# Shaping a nanobody against a PqqD family protein

A phenylalanine, one helical turn from an aspartate, is the most distinctive residue of this site on a PqqD family protein from Nocardioides. Nearby lie a second helix, short strands and several acidic loop residues. The binder is a nanobody (VHH), and both chains are numbered sequentially, with no antibody numbering scheme.

Target sequence, possibly one domain of the protein: MSWETGVIQRQPGVVEAPFDEVLVVLNEDLDYLGLDEVGQRIWEILDEPRTLDAVVGTLLDEYDVERADCERDVTAFLDALAEHKLVARA

Starting nanobody: QVQLVESGGGLVQAGDSLRLSCAASGRTSLLTAMGWFRQAPGKERERVASIDLLRVTIDYADSVKGRFTISRDNAKRTLYLQMNTLKPEDTAVYYCAATTLSGRRYWGQGTQVTVSS

Every structure here, and every verdict on whether a change helps, harms or preserves binding, comes from computation rather than measurement.

At the start, the binder's L30 (CDR1) touches that phenylalanine, the target's F77, while L101 (CDR3) touches A76 and F77. In CDR2, L53, L54 and R55 meet the target between Y32 and D36, and framework N74 reaches the target's E21. Each variant is made from, and compared with, the best design so far, called the template. Changes always refer to the binder.

## 1. L53→V

In CDR2, L53 rests against the target's D36. With valine in its place, the modelled interaction gets weaker, and the template stays. The variant cannot be placed reliably on the target, so its contacts are unknown. Leucine's particular shape may matter here.

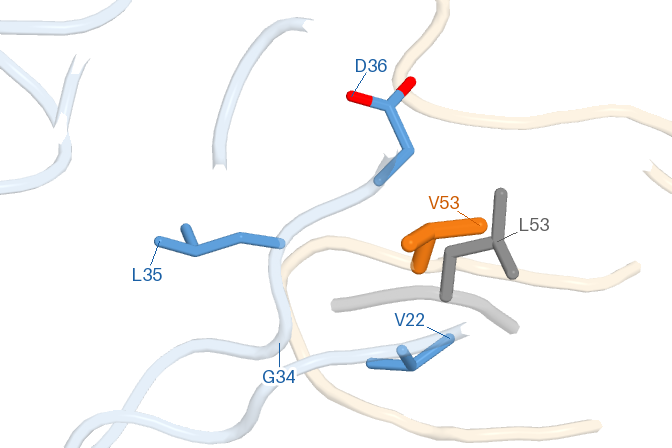
L53→V beside the target's V22, G34, L35 and D36, with the old side chain gray, the new one orange and target residues blue. In every panel, a dashed line is a polar contact in that particular model; the text counts only contacts that most of the models share.

## 2. L30→M

L30 of CDR1 leans on the ring of the target's F77. The methionine variant is predicted to bind more weakly and is dropped. Its position on the target is uncertain. Both side chains are hydrophobic, so a flexible, unbranched chain perhaps fits less well than leucine's forked tip.

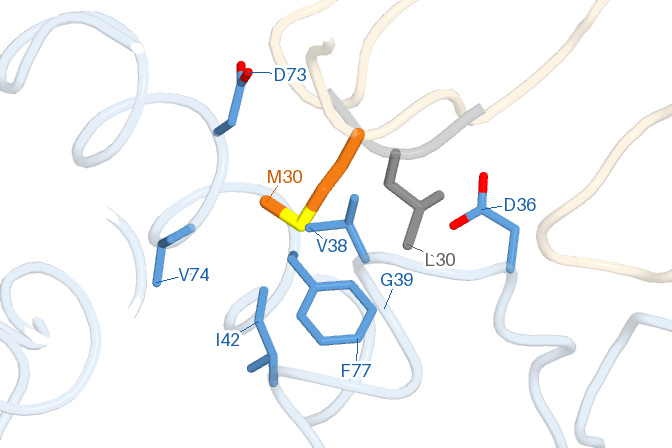
L30→M among the target's V38, I42, D73, V74 and F77.

## 3. T32→H

T32, also in CDR1, has no lasting contact with the target. Histidine makes the nanobody more likely to bind, by the model, and this variant becomes the template.

H32 has no steady partner on the target either. Elsewhere, the binder's R55 gains a salt bridge to the target's D31 and lies against Y32, while binder N74 loses its backbone hydrogen bond to E21. The effect appears indirect, possibly through the way the loops sit.

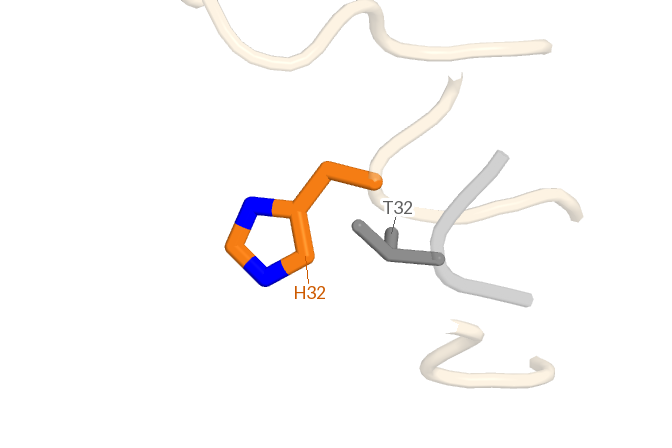
T32→H, with no target residue near enough to draw.

## 4. L101→M

In the template, L101 of CDR3 touches the target's F77. The modelled interaction gets stronger with methionine, which is carried forward alongside H32.

M101 lies along the target's D73, A76 and F77. The binder's L30 regains contact with F77, and its N74 recovers the backbone hydrogen bond to E21. A long, pliable side chain probably follows this helix face more closely than leucine does.

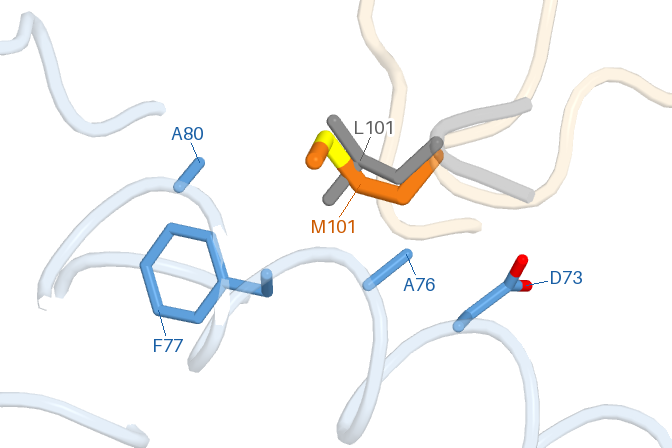
L101→M against the target's D73, A76, F77 and A80.

## 5. L30→V

L30 now nestles among the target's V38, D73 and F77. Shortened to valine, it gives a variant predicted to bind much more weakly, and leucine stays. No dependable pose emerges. Taken with the methionine result, this suggests that the space between the helices calls for both leucine's reach and its shape.

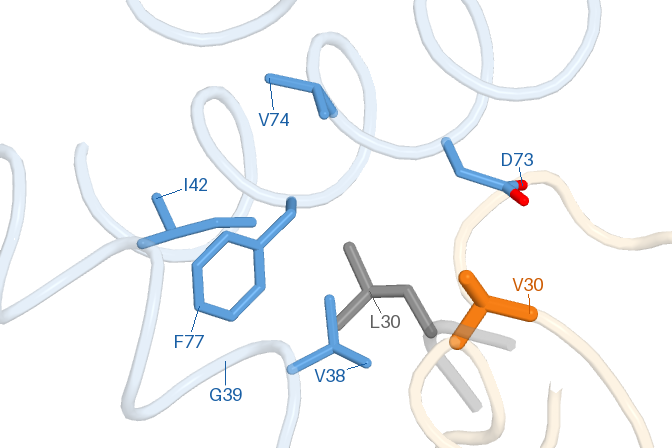
L30→V, with the variant laid onto the template's pose, near the target's V38, I42, D73, V74 and F77.

## 6. L53→E

L53 only grazes the target's G34 and D36 in the current template. With glutamate, the nanobody is far less likely to bind, by the model, and the change is discarded.

E53 brushes V22 and G34, and the salt bridge from the binder's framework R72 to the target's D36 disappears. The position already seems particular about shape, and a negative charge near D36 may add a further penalty.

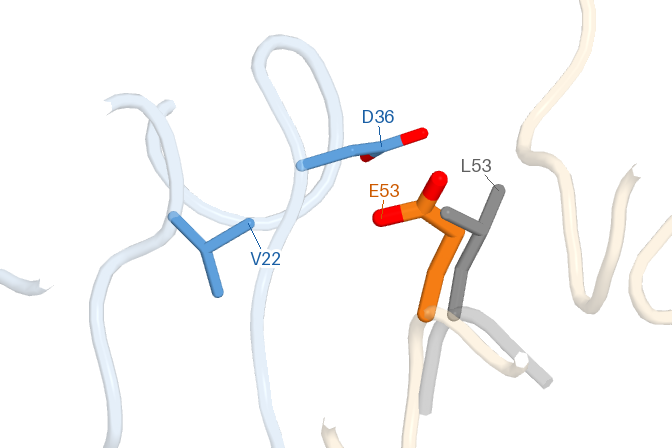
L53→E near the target's V22 and D36.

## 7. L54→F

L54 of CDR2 forms a backbone-to-backbone hydrogen bond with the target's G34. Phenylalanine weakens the modelled interaction, so the template is unchanged.

F54 keeps that bond and adds contact with the target's L33, F77 and A80. These contacts look favorable and do not explain the loss. The ring may be too bulky to sit comfortably between strand and helix.

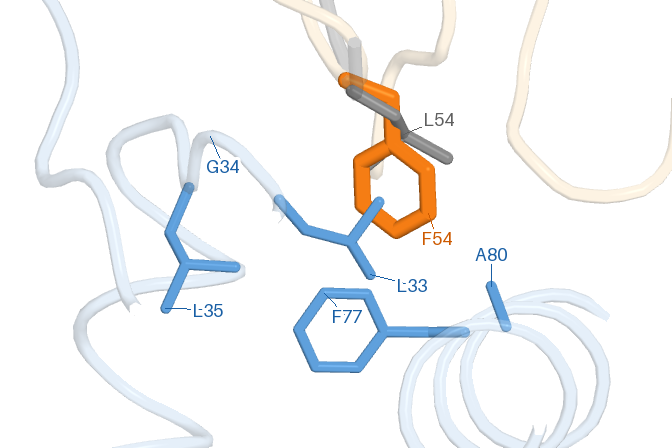
L54→F beside the target's L33, G34, F77 and A80.

## 8. S102→T

S102 of CDR3 sits against the target's R72 and D73, hydrogen bonding to D73 through both backbone and side chain. Predicted binding falls sharply with threonine, which is not kept. The model finds no trustworthy placement for this variant. Threonine retains the hydroxyl, so its extra methyl group plausibly crowds a spot that suits only a small residue.

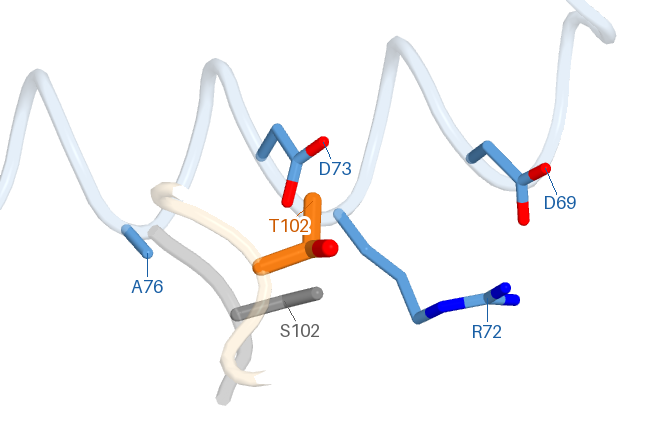
S102→T, with the variant laid onto the template's pose, near the target's D69, R72, D73 and A76.

## 9. R27→N

R27 of CDR1 lies against D64 in a target loop. Asparagine leaves the modelled interaction about as strong as before, and the template keeps arginine.

N27 still touches D64 and hydrogen bonds to its backbone. The binder's T100 gains a hydrogen bond to the target's D73, while binder N74 loses one to E21. Despite the acidic surroundings, a positive charge seems dispensable at this position.

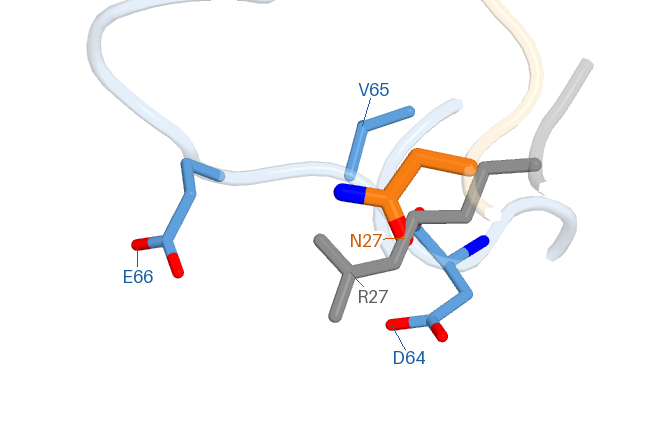
R27→N beside the target's D64, V65 and E66.

## 10. R55→Q

R55 of CDR2 forms a salt bridge with the target's D31, lies against Y32, and hydrogen bonds to both Y32 and H84. The glutamine variant is predicted to bind far more weakly and is set aside. Where it would sit is unclear. Glutamine is shorter and neutral, so it cannot make the salt bridge and probably cannot span the same partners.

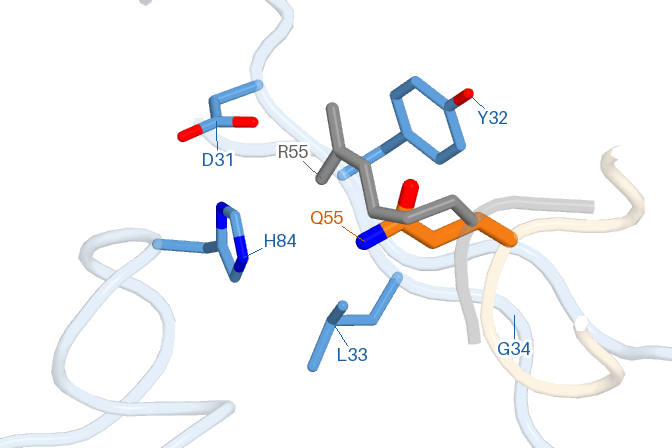
R55→Q, with the variant laid onto the template's pose, near the target's D31, Y32 and H84.

## 11. L54→Y

The template's L54 is joined to the target's G34 through their backbones. With tyrosine, the modelled interaction gets much weaker, and leucine remains.

Y54 preserves the bond and touches L33. The binder's L31 gains a backbone hydrogen bond to D36, and its R104 meets the target's D69 and D73. However, binder R55, R72 and N74 lose polar links to H84, D36 and E21, respectively. As with phenylalanine, a ring seems to fit poorly, and the hydroxyl may worsen the fit.

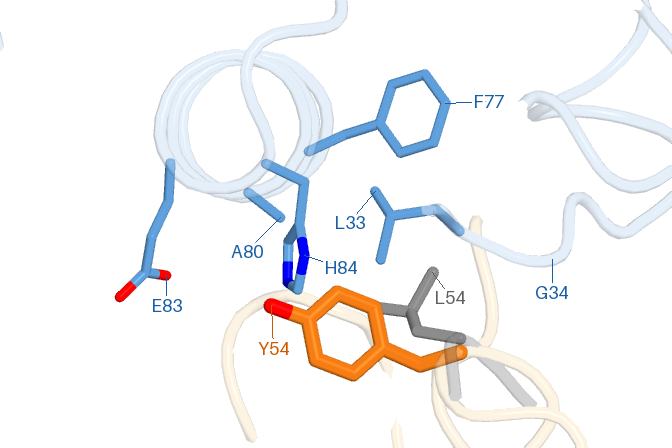
L54→Y near the target's L33, G34, F77, A80 and H84.

## 12. T28→Y

T28 of CDR1 touches the target's Y63. By the model, the tyrosine variant is about as likely to bind as the template, which stays in place.

Y28 reaches the target's V38, Y63 and V65 and hydrogen bonds to its D73, while binder L30 gains contact with V74. Meanwhile, binder R27 trades D64 for Y63, and R55 and N74 lose hydrogen bonds to H84 and E21. Gains and losses appear to cancel.

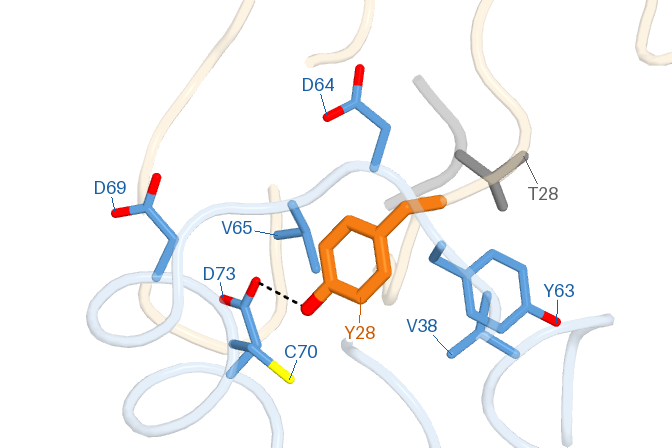
T28→Y among the target's V38, Y63, V65 and D73.

## 13. S29→L

S29 of CDR1 makes only glancing contact with the target's V38. The leucine variant is predicted to bind more tightly and becomes the template, retaining H32 and M101.

L29 itself still just skims V38. Its neighbor L30, however, now reaches the target's V74, and binder T100 hydrogen bonds to the target's D73. Leucine may help by settling CDR1, though these contacts alone do not establish the cause.

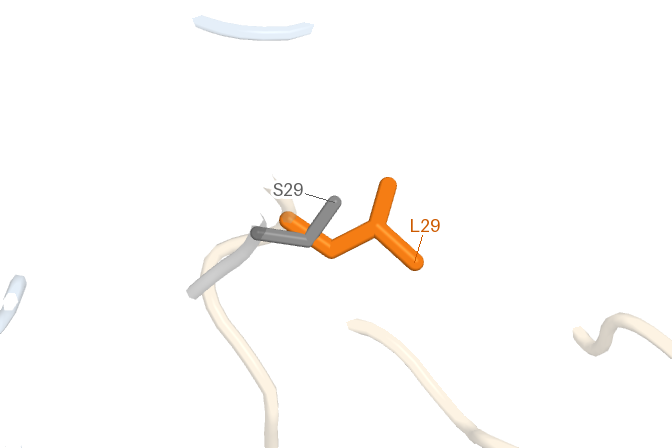
S29→L, with no target residue within drawing range.

## 14. S102→K

S102 is tucked against the target's R72 and D73 and hydrogen bonded to the latter. Lysine leaves the nanobody much less likely to bind, by the model, so serine is retained.

K102 touches the target's R72 and A76, but the bonds to D73 are gone. Binder T28 also loses Y63 and D64, and L54 loses F77. Like threonine, lysine is probably too large, and it brings a positive charge close to the target's arginine.

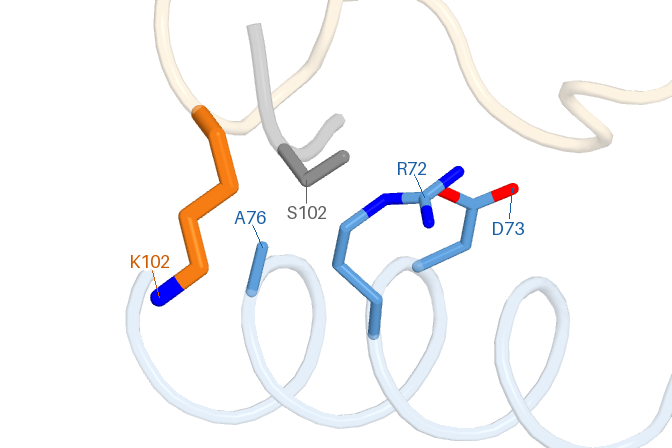
S102→K beside the target's R72, D73 and A76.

## 15. T28→I

T28 now rests on the target's Y63 and shares a backbone hydrogen bond with D64. The modelled interaction gets weaker with isoleucine, and the change is not adopted.

I28 holds no consistent target contact. Binder R27 exchanges E66 for Y63 and L29 meets V65, while L54 loses F77 and R55 loses its salt bridge to D31. Threonine and the tolerated tyrosine both carry a hydroxyl, so a purely hydrophobic side chain may suit this position less well.

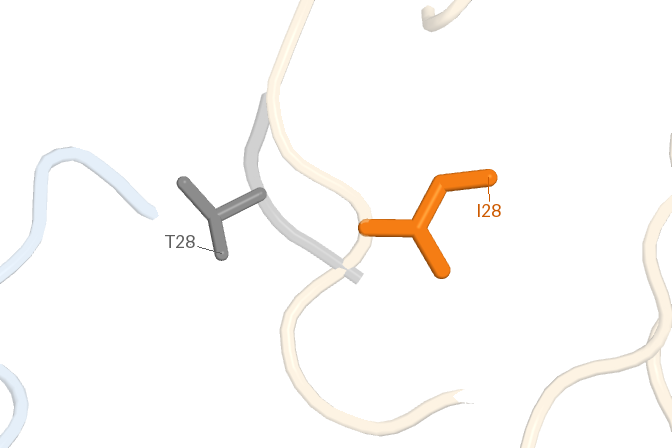
T28→I, with the old binder laid onto the new pose and no target residue close enough to draw.

## 16. L53→F

L53 remains in light contact with the target's G34 and D36. Phenylalanine brings a large drop in predicted binding and is not carried forward.

F53 presses against D36, but binder L54 leaves F77, and R55 loses both its salt bridge to D31 and a hydrogen bond to the backbone of Y32. The ring may displace the adjoining CDR2 residues.

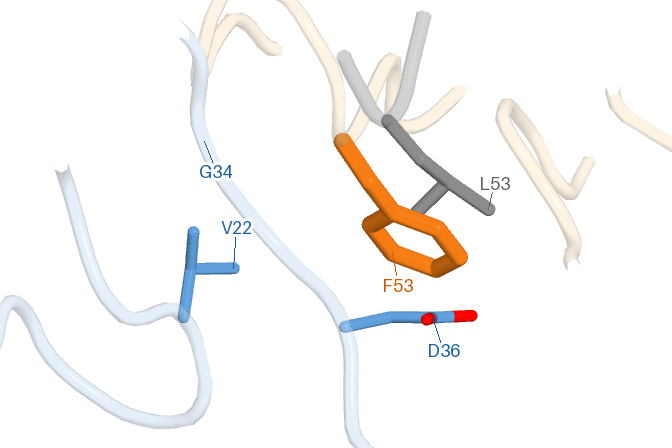
L53→F near the target's V22, G34 and D36.

## 17. L53→Y

Here tyrosine replaces the same leucine, which skirts the target's G34 and D36. The variant is predicted to bind more weakly, and the template stands.

Y53 touches the target's V22 and D36. Binder L31 gains a backbone hydrogen bond to D36, L54 meets L33, and V56 meets Y32. Yet L54 and R55 lose the same contacts as with phenylalanine. Since smaller, charged and aromatic replacements all fare worse, leucine's role is probably to keep CDR2 in position.

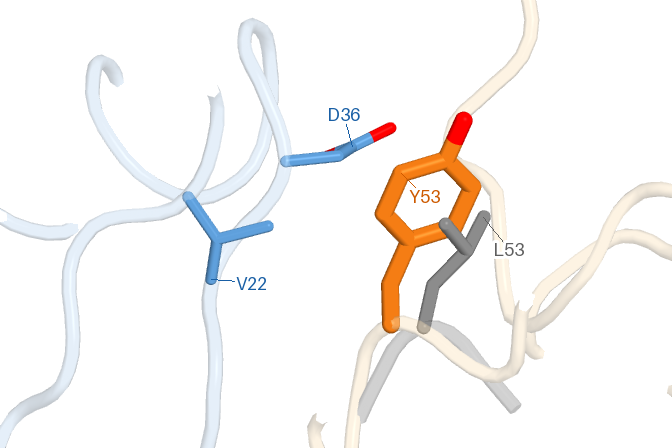
L53→Y beside the target's V22 and D36.

## The best design and what the target favors

The best design carries S29→L/T32→H/L101→M. It is predicted to bind far more tightly than the starting nanobody, and its interface is modelled with confidence.

Final nanobody: QVQLVESGGGLVQAGDSLRLSCAASGRTLLLHAMGWFRQAPGKERERVASIDLLRVTIDYADSVKGRFTISRDNAKRTLYLQMNTLKPEDTAVYYCAATTMSGRRYWGQGTQVTVSS

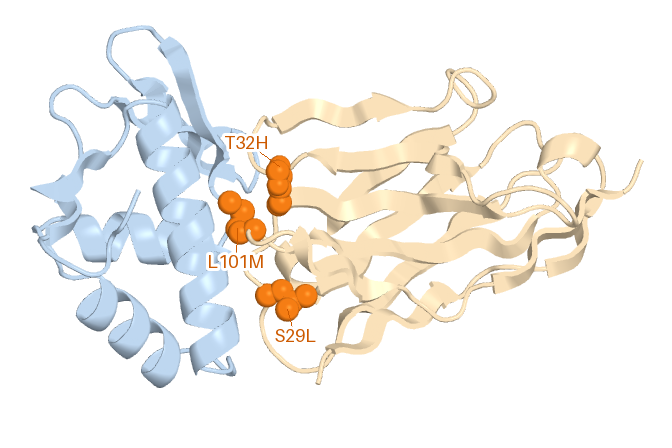
The whole final complex, with the target pale blue, the binder pale orange and side chains that differ from the start shown as orange spheres.

The predictions favor a hydrophobic core around the target's F77. Binder position 30 calls for leucine, which meets V38, I42, D73, V74 and F77. Methionine suits position 101 along the helix, and leucine suits position 54, touching F77 while its backbone pairs with G34.

Polar contacts frame that core. Arginine is favored at binder position 55, facing D31, Y32 and H84, and serine at 102, facing the target's D73, which binder T100 and R104 also engage. The framework contributes through binder R72 and N74, which meet D36 and E21.

Away from the core, the model prefers leucine at binder positions 29 and 53 and histidine at 32, although they make little or no direct contact. Position 27 tolerates asparagine, and position 28 tolerates tyrosine but not isoleucine. The predictions argue against aromatic rings at 53 or 54, valine or glutamate at 53, valine or methionine at 30, loss of the arginine at 55, and added bulk at 102.